A strand on the surface of a protein poses a mixed chemical problem: its backbone offers polar groups, while its side chains may be oily or charged, and a partner has to accommodate them all. The target here was a VOC domain-containing protein from Intrasporangiaceae, which presented such a surface, with methionines and valines lying among acidic and basic residues. The binder was a 63-residue minibinder built around two helices. All structures and changes in binding came from a computer model that assessed predicted interfaces, and none was measured.

Target sequence: MFTDVRAVAVGVADTDAAITFFTECLGFEVRMDVPMSATMRWVEVAPHGAATSVALLASNGPPVGIDTGIRFVVDDAAASHARLSAAGVHVDELIVSDYAPPMFDFTDPDGNVYYASQHEG

Starting binder sequence: RRRPLTSEEYAERNRRAREAVAAFQAYIDELKAEGLATPAEIDQLERQFFQWLLANILYGDDQ

The two are predicted to dock like this:
Amino acid sequence: MFTDVRAVAVGVADTDAAITFFTECLGFEVRMDVPMSATMRWVEVAPHGAATSVALLASNGPPVGIDTGIRFVVDDAAASHARLSAAGVHVDELIVSDYAPPMFDFTDPDGNVYYASQHEG
Amino acid sequence: RRRPLTSEEYAERNRRAREAVAAFQAYIDELKAEGLATPAEIDQLERQFFQWLLANILYGDDQ
């Protein structure tokens, strides 16, 4: 049956600005960047070594500026929260509880919301 | 299944994909110039090409 999640898509308003955000602010690598037609560019970005990528779609993709539900894993949530905040990324409050690893949400320039959760262990 | 590719492997797939896109667009431009396909037929060819490109060049991780 199913064995993996290849990619998850997000809608972006400006593909180059989105690439810059994911690479410069989040440290992701560009895995695909192909001008499929005059009006369609296929872009995928991901953390180095990750199995799943994020597809950045400027047309025919999800709506822009939504809660994507995408949950990224980080080594140190407090450090990542501080780093993103210092880089000018909109971050919400770091959540620490007895029931889950530390986590926070953050927002890209297009208003899409993502989540970061610390490794267990 | 396969682990994620290296940066060099991704670059090579992007290069091959861009070459395939260029060849496909030239073919589509010729069809339009010669009146050999309707807009609906062009749209279907573009969708089929995109699926082929993903399966065979960009996502092709079988060996």

At the start, the binder's first helix lay along target residues R31 to M36, and its second helix touched target R6, M32, V34, M36, M40, W42 and E44. Every mutation was made in the binder, and each design was compared with the template, the best sequence up to that point.

## Design 1: P4W + N14Y

P4W + N14Y was predicted to diminish binding, and the model could not place the binder reliably. P4, in the N-terminal loop, had rested against target G49. N14, in the first helix, had hydrogen bonded to the backbone of target R31 and D33 while touching M32. An asparagine amide can both donate and accept hydrogen bonds at short reach, which tyrosine cannot reproduce. That loss was a plausible cause, although the bulky tryptophan may have contributed.

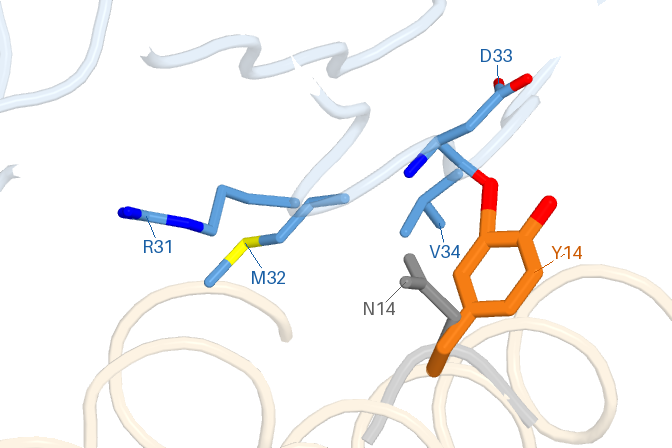
N14Y is shown with target R31, M32, D33 and V34, with the old side chain gray, the new one orange and target residues blue. These views use one predicted model apiece and draw its polar contacts as dashes; the text goes by what most predictions agree on, which may be fewer bonds.

## Design 2: P4G + L54V

With P4G + L54V, predicted affinity was essentially unchanged. Glycine gave up the proline's contact with target G49 and only grazed A50 and A51. In the second helix, V54 settled against target W42, which leucine had scarcely reached, and binder Y10 and L58 gained contacts with target M32 and W42, respectively. Either both mutations mattered little or their effects cancelled, and the template was retained.

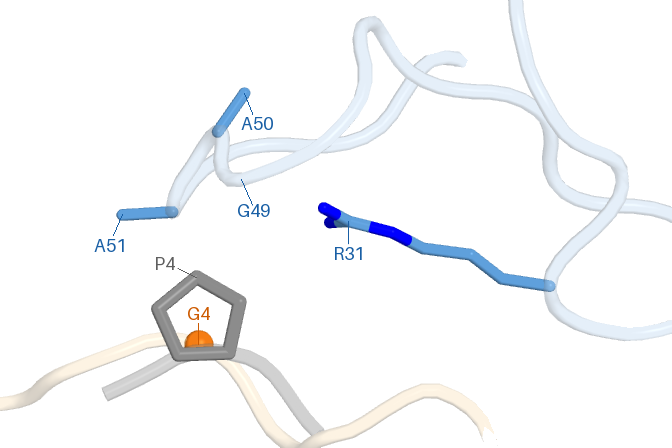
P4G is shown beside target R31, G49, A50 and A51.

## Design 3: A17I + Q25A + L53S

The modelled interface deteriorated with A17I + Q25A + L53S, and no dependable binding arrangement emerged. In the template, A17 sat against target V34 and L53 against target M36, which Q25 only brushed. Isoleucine may have crowded a space suited to a methyl group, while serine removed nonpolar surface next to the methionine. Their separate effects were unknown.

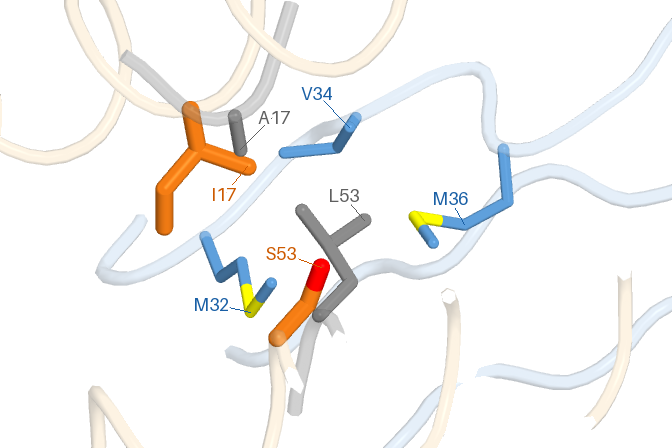
A17I and L53S are shown with target M32, V34 and M36.

## Design 4: P4V

P4V left predicted binding about where it was. Valine kept the contact with target G49 and added A50 and A51, while binder Y10 lost its hydrogen bond to target R31. Touching more of this target loop brought no net benefit, so proline stayed.

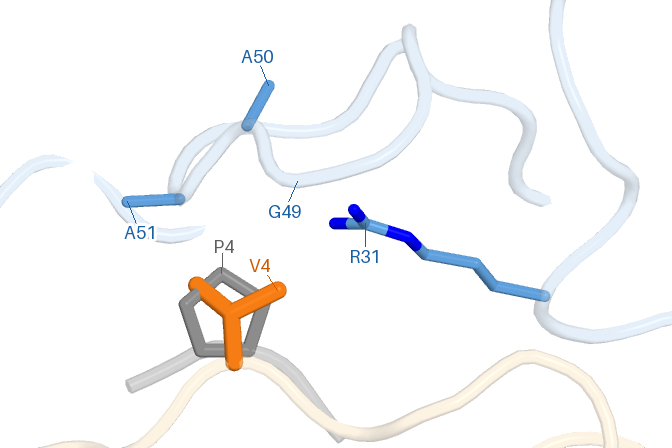
P4V is shown near target R31, G49, A50 and A51.

## Design 5: L53R + L54V + Y59P

Predicted affinity fell with L53R + L54V + Y59P, for which the binder's position became uncertain. Y59 had lain against target R6, M32 and E44 and hydrogen bonded to E44. Proline supplies neither the ring surface nor the hydroxyl, and it can disrupt a helix. Arginine also put a charge where L53 had met target M36. L54V had been tolerated in design 2, making the other two mutations the likelier causes.

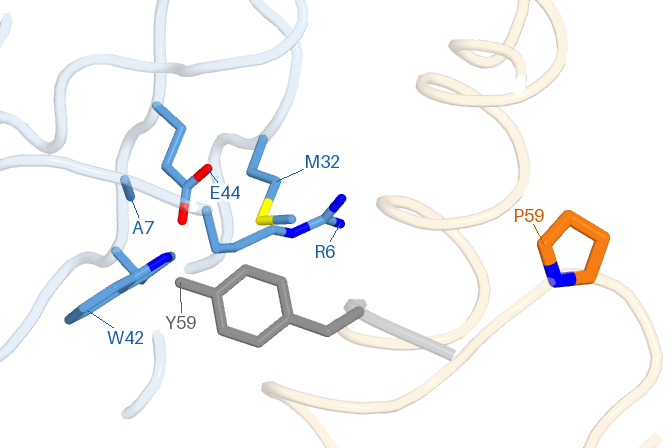
Y59P is shown with target R6, A7, M32, W42 and E44, with the variant laid onto the earlier design's pose.

## Design 6: F49H + F50T

F49H + F50T was predicted to boost binding. Position 49 made no persistent target contact as either residue. F50 had touched target M36, M40 and W42, whereas the smaller threonine touched only M36. Elsewhere on the second helix, E46 gained contact with target S37 and L54 with target M36.

Removing a large ring may have let the helix sit more comfortably around the methionine, although neither mutation was tested alone. Both were carried into the new template.

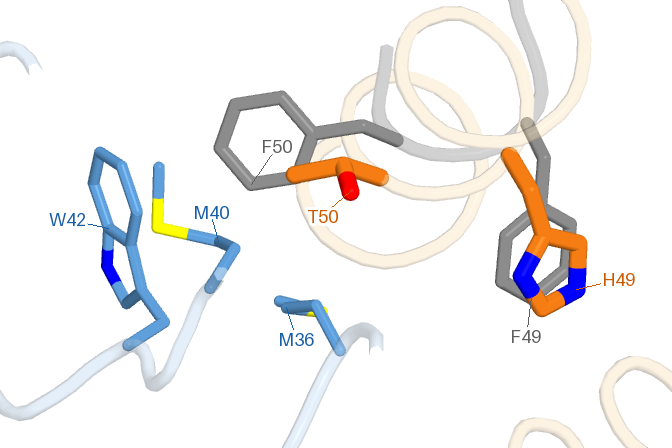
F50T and F49H are shown with target M36, M40 and W42.

## Design 7: V21S + Q25M + G60A

With V21S + Q25M + G60A, the modelled interface improved. V21 had made a nonpolar contact with target M36, and serine instead hydrogen bonded to the backbone of target P35 and M36. One turn along the first helix, Q25 had only skimmed target S37 and A38, whereas methionine lay against P35 and S37. Position 60, in the C-terminal loop, had no lasting target contact before or after.

A short hydroxyl suits exposed backbone, and a flexible methionine can mould itself to a proline ring, so either could have helped. All three mutations joined the template.

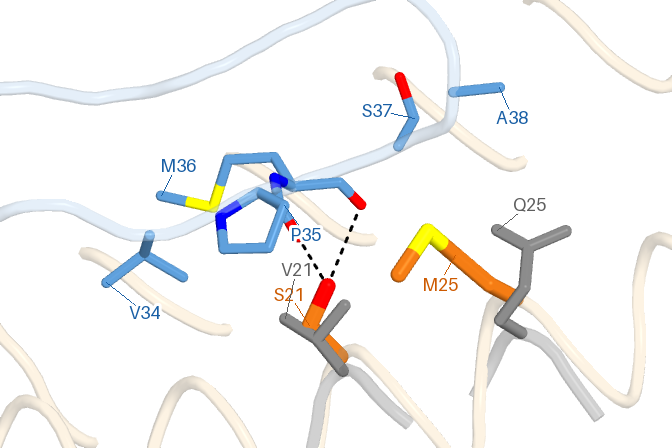
V21S and Q25M are shown along target V34, P35, M36, S37 and A38.

## Design 8: Y10F

Y10F lowered predicted affinity. Without the hydroxyl, this first-helix residue could no longer hydrogen bond to target R31, though its ring touched R31 and E29. Binder R2 also lost its salt bridge to target D4 and its hydrogen bond to the V5 backbone, and moved away from the like charge of R6.

The Y10 hydrogen bond had disappeared without penalty in design 4, so its loss was an incomplete explanation. The disturbance of the N-terminal loop may have mattered more.

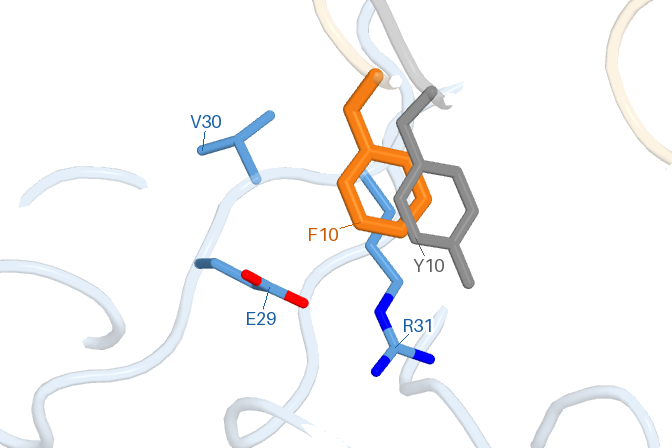
Y10F is shown with target E29, V30 and R31.

## Design 9: P4V + S7P

P4V + S7P made no appreciable difference to predicted binding. Valine touched target G49 and A51, where proline had touched G49 and A50. Position 7, near the start of the first helix, remained at the fringe of target E29, and binder Y10 again lost its hydrogen bond to target R31. Proline is often tolerated in a helix's first turn, which may explain its mildness here. Neither mutation was kept.

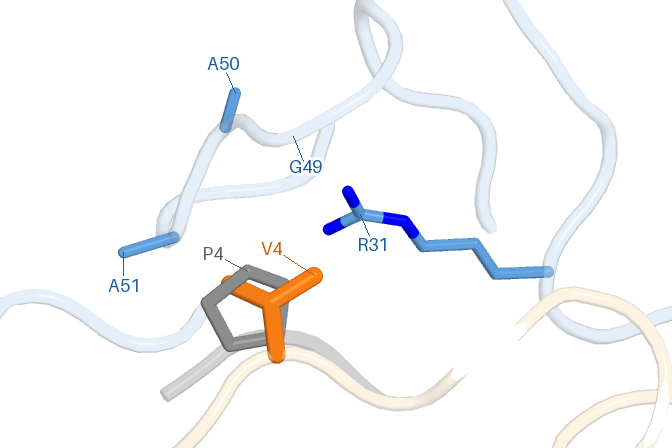
P4V is shown with target R31, G49, A50 and A51.

## Design 10: R13K

Predicted affinity held steady with R13K. Although R13 had been near the like charge of target R6 in the starting design, it had no consistent target contact in the current template, and neither did lysine. The mutation preserved the charge at a first-helix position with little apparent role in binding, and it was not adopted.

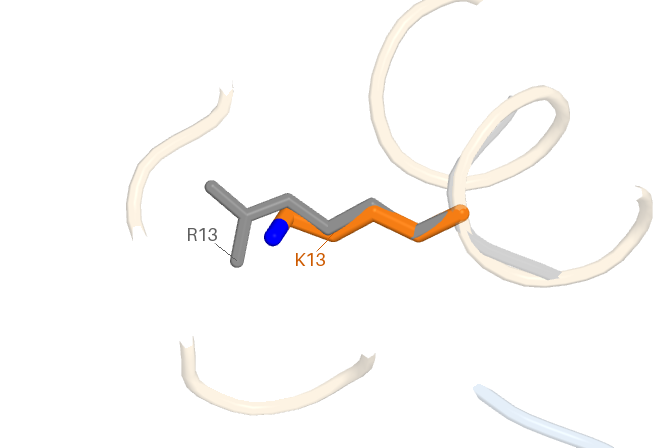
R13K is shown with no target residue close enough to be drawn.

## Design 11: F24Y

The modelled interface deteriorated with F24Y. Phenylalanine, in the first helix, had lightly touched target M36, and tyrosine made no stable target contact. Binder S21 lost its hydrogen bond to the M36 backbone, and binder Y59 lost its packing against target E44. The added hydroxyl may have shifted the helices, but these small contact changes did not establish the cause.

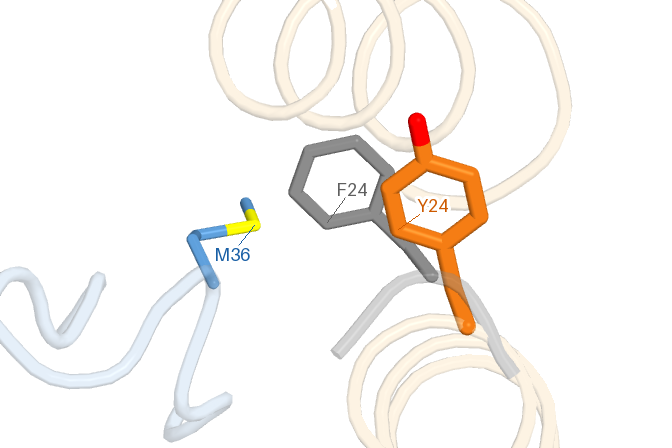
F24Y is shown beside target M36.

## Design 12: S21T + L53H + L58A

S21T + L53H + L58A was predicted to diminish binding sharply, leaving no credible model of the complex. Threonine added a methyl group where S21 met the backbone of target P35 and M36, and histidine put a polar ring where L53 met the M36 side chain. Alanine removed most of the leucine that had covered target M32 and V34. Lost hydrophobic packing was a reasonable explanation, though it could not be assigned to one mutation.

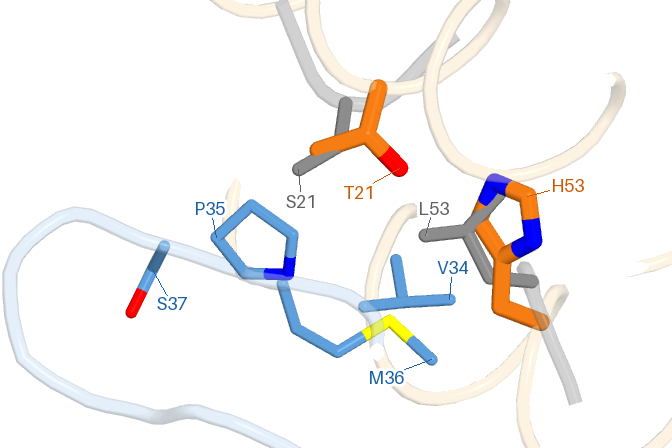
S21T and L53H are shown with target V34, P35, M36 and S37.

## Design 13: R2Y + F24Y + L58I

Predicted affinity fell steeply with R2Y + F24Y + L58I. Tyrosine at position 2 still touched target R6 and A51, but lacked arginine's salt bridge to D4 and its hydrogen bonds to the V5 and A51 backbone. Y24 again made no lasting target contact, and I58 reached target M32 but no longer V34.

Binder N14 and S21 also lost their hydrogen bonds to the backbone of target R31 and M36, respectively. New contacts, from binder S7 to target E29 and binder R18 to target V34, did not compensate. The fall exceeded that for F24Y alone, suggesting an added cost from R2Y, L58I or both.

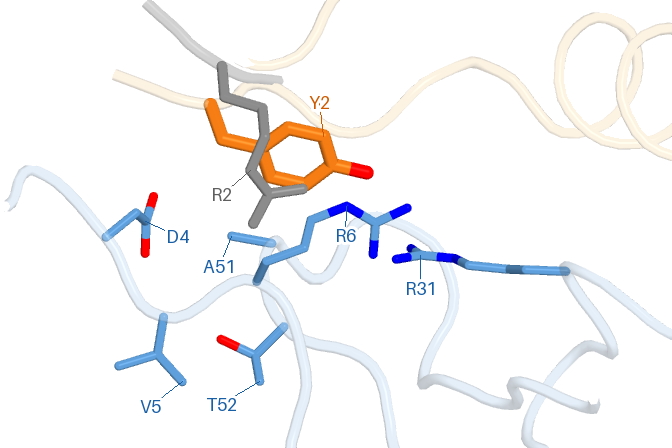
R2Y is shown among target D4, V5, R6, R31, A51 and T52.

## Design 14: S7N + A17M + E46R

With S7N + A17M + E46R, the modelled interface deteriorated severely and the binder had no well-defined placement. S7 had been marginal to target E29 and had already tolerated proline. Methionine demanded much more room than A17 had occupied against target V34, and arginine reversed the charge of E46 beside target S37. Those two changes seemed the more probable causes.

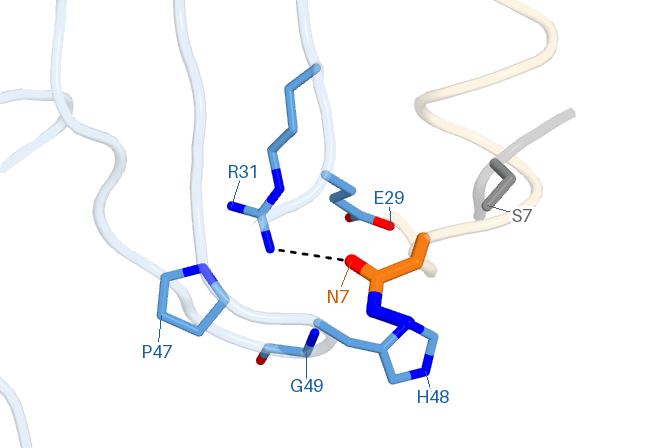
S7N is shown near target E29, R31, P47, H48 and G49.

## Design 15: A17G + F24Y + E46K

A17G + F24Y + E46K also caused a large drop in predicted affinity, with no trustworthy structure to inspect. Glycine removed the methyl group that had touched target V34, and it tends to destabilize helices. Lysine reversed the charge next to target S37, and F24Y was already unfavorable alone. Both larger and smaller residues at position 17 had now accompanied losses, consistent with a snug fit for alanine, though always alongside other mutations.

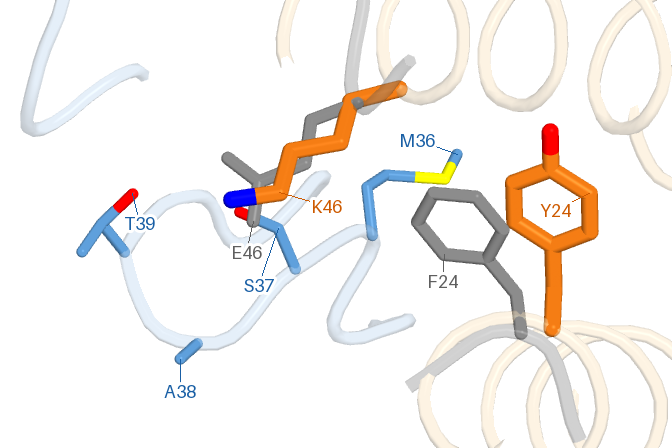
E46K and F24Y are shown with target M36, S37, A38 and T39.

## Design 16: E46G + L54R

E46G + L54R was predicted to diminish binding greatly, and the model found no convincing way to seat the binder. Glycine removed the side chain that had touched target S37. Arginine placed a charge where L54 had met target M36 and W42, a nonpolar surface that offers little compensation for stripping water from it. The earlier tolerance of valine at position 54 fitted a preference for hydrophobic residues there.

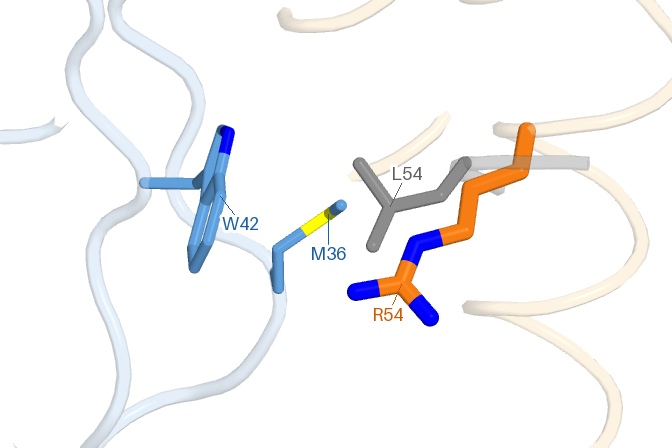
L54R is shown with target M36 and W42.

## Design 17: N14V + H49V + Y59G

The modelled interface deteriorated markedly with N14V + H49V + Y59G, and the binding geometry was unresolved. Valine could not make the side-chain hydrogen bonds from N14 to the backbone of target R31 and D33. Glycine eliminated the contacts of Y59 with target R6, M32 and E44. H49 had only grazed target M36, so the loss of the other two anchors was the more obvious explanation.

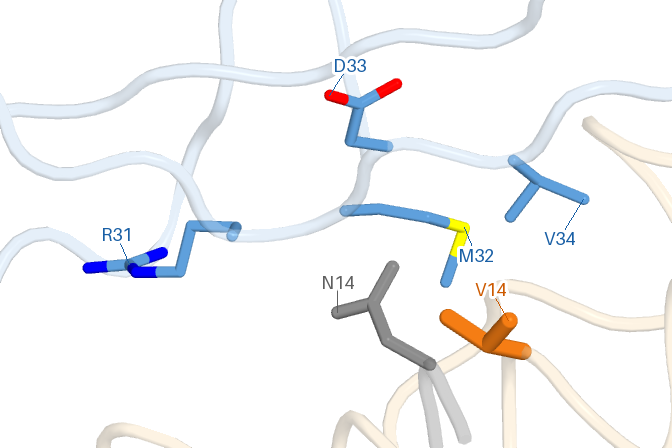
N14V is shown along target R31, M32, D33 and V34.

## Design 18: N14E + L58T

Predicted affinity dropped heavily with N14E + L58T, again without a reliable placement. Unlike asparagine, charged glutamate cannot donate a hydrogen bond to a backbone carbonyl, and it would have brought negative charge near target D33. Threonine offered less nonpolar surface than L58 to target M32 and V34. Either mutation could have undermined the hold on this strand.

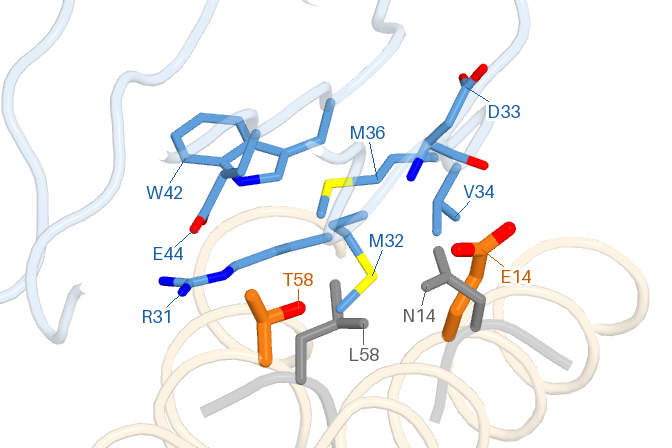
N14E and L58T are shown with target R31, M32, D33, V34, M36, W42 and E44.

## Design 19: L53V

L53V was predicted to boost binding substantially and became the template. Valine kept leucine's contact with target M36 using one carbon fewer. Around it, binder R18 gained contact with target V34, and binder E46 formed a hydrogen bond to target T39. Binder S21 exchanged its two backbone hydrogen bonds for packing against target M36, and Y10 lost its hydrogen bond to target R31.

The single mutation thus improved the prediction despite a net loss of hydrogen bonds. A shorter hydrophobic side chain may have let both helices fit better around target M36. Serine, arginine and histidine, all more polar, had appeared here only in combinations with poorer predictions.

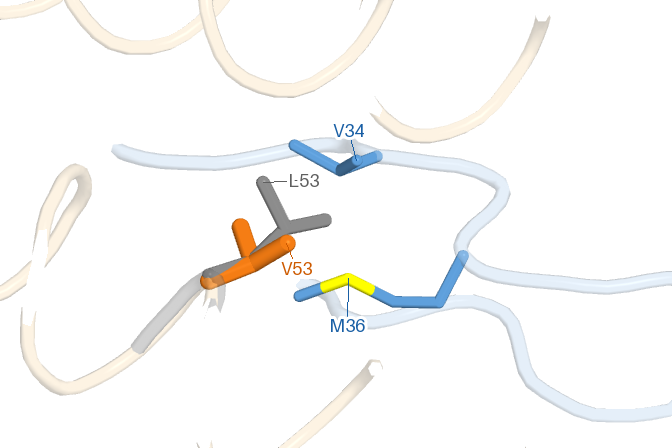
L53V is shown with target V34 and M36.

## The resulting binder

Design 19 was the best overall, carrying V21S + Q25M + F49H + F50T + L53V + G60A. Its interface was modelled with confidence, and its predicted binding was far better than that of the starting design.

Final binder sequence: RRRPLTSEEYAERNRRAREASAAFMAYIDELKAEGLATPAEIDQLERQHTQWVLANILYADDQ

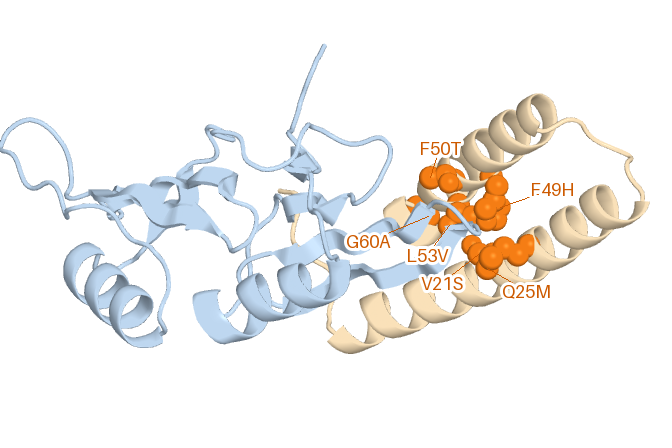
The whole final complex is shown with the target pale blue, the binder pale orange and side chains that differ from the start as orange spheres.

## What the target favors

The predictions favored surrounding target M36 with modestly sized side chains: binder S21, H49, T50, V53 and L54. The clearest evidence was for valine over leucine at position 53. H49, which ultimately hydrogen bonded to the M36 backbone, and T50 were supported only as a pair. Nearby, binder M25 and E46 met target S37, with E46 also bonding to T39.

Along the target strand, the favored designs kept an amide at binder N14 for the R31 and D33 backbone, R18 for the D33 backbone, and a small A17 against V34. Binder L58 covered target M32 and V34, hydrophobic L54 reached W42, and Y59 supplied a ring for R6 and M32 and a hydroxyl for E44. Binder R2 paired with target D4, while positions 4, 7 and 13 appeared tolerant of the changes tried.

The predictions argued directly against Y10F and F24Y. Combined mutations also suggested avoiding polar or charged residues at binder positions 53 and 54, a positive charge at 46, a change of size at 17, and replacement of N14, L58 or Y59. Overall, the model appeared to favor a close fit around target M36 over simply adding bulk or hydrogen bonds.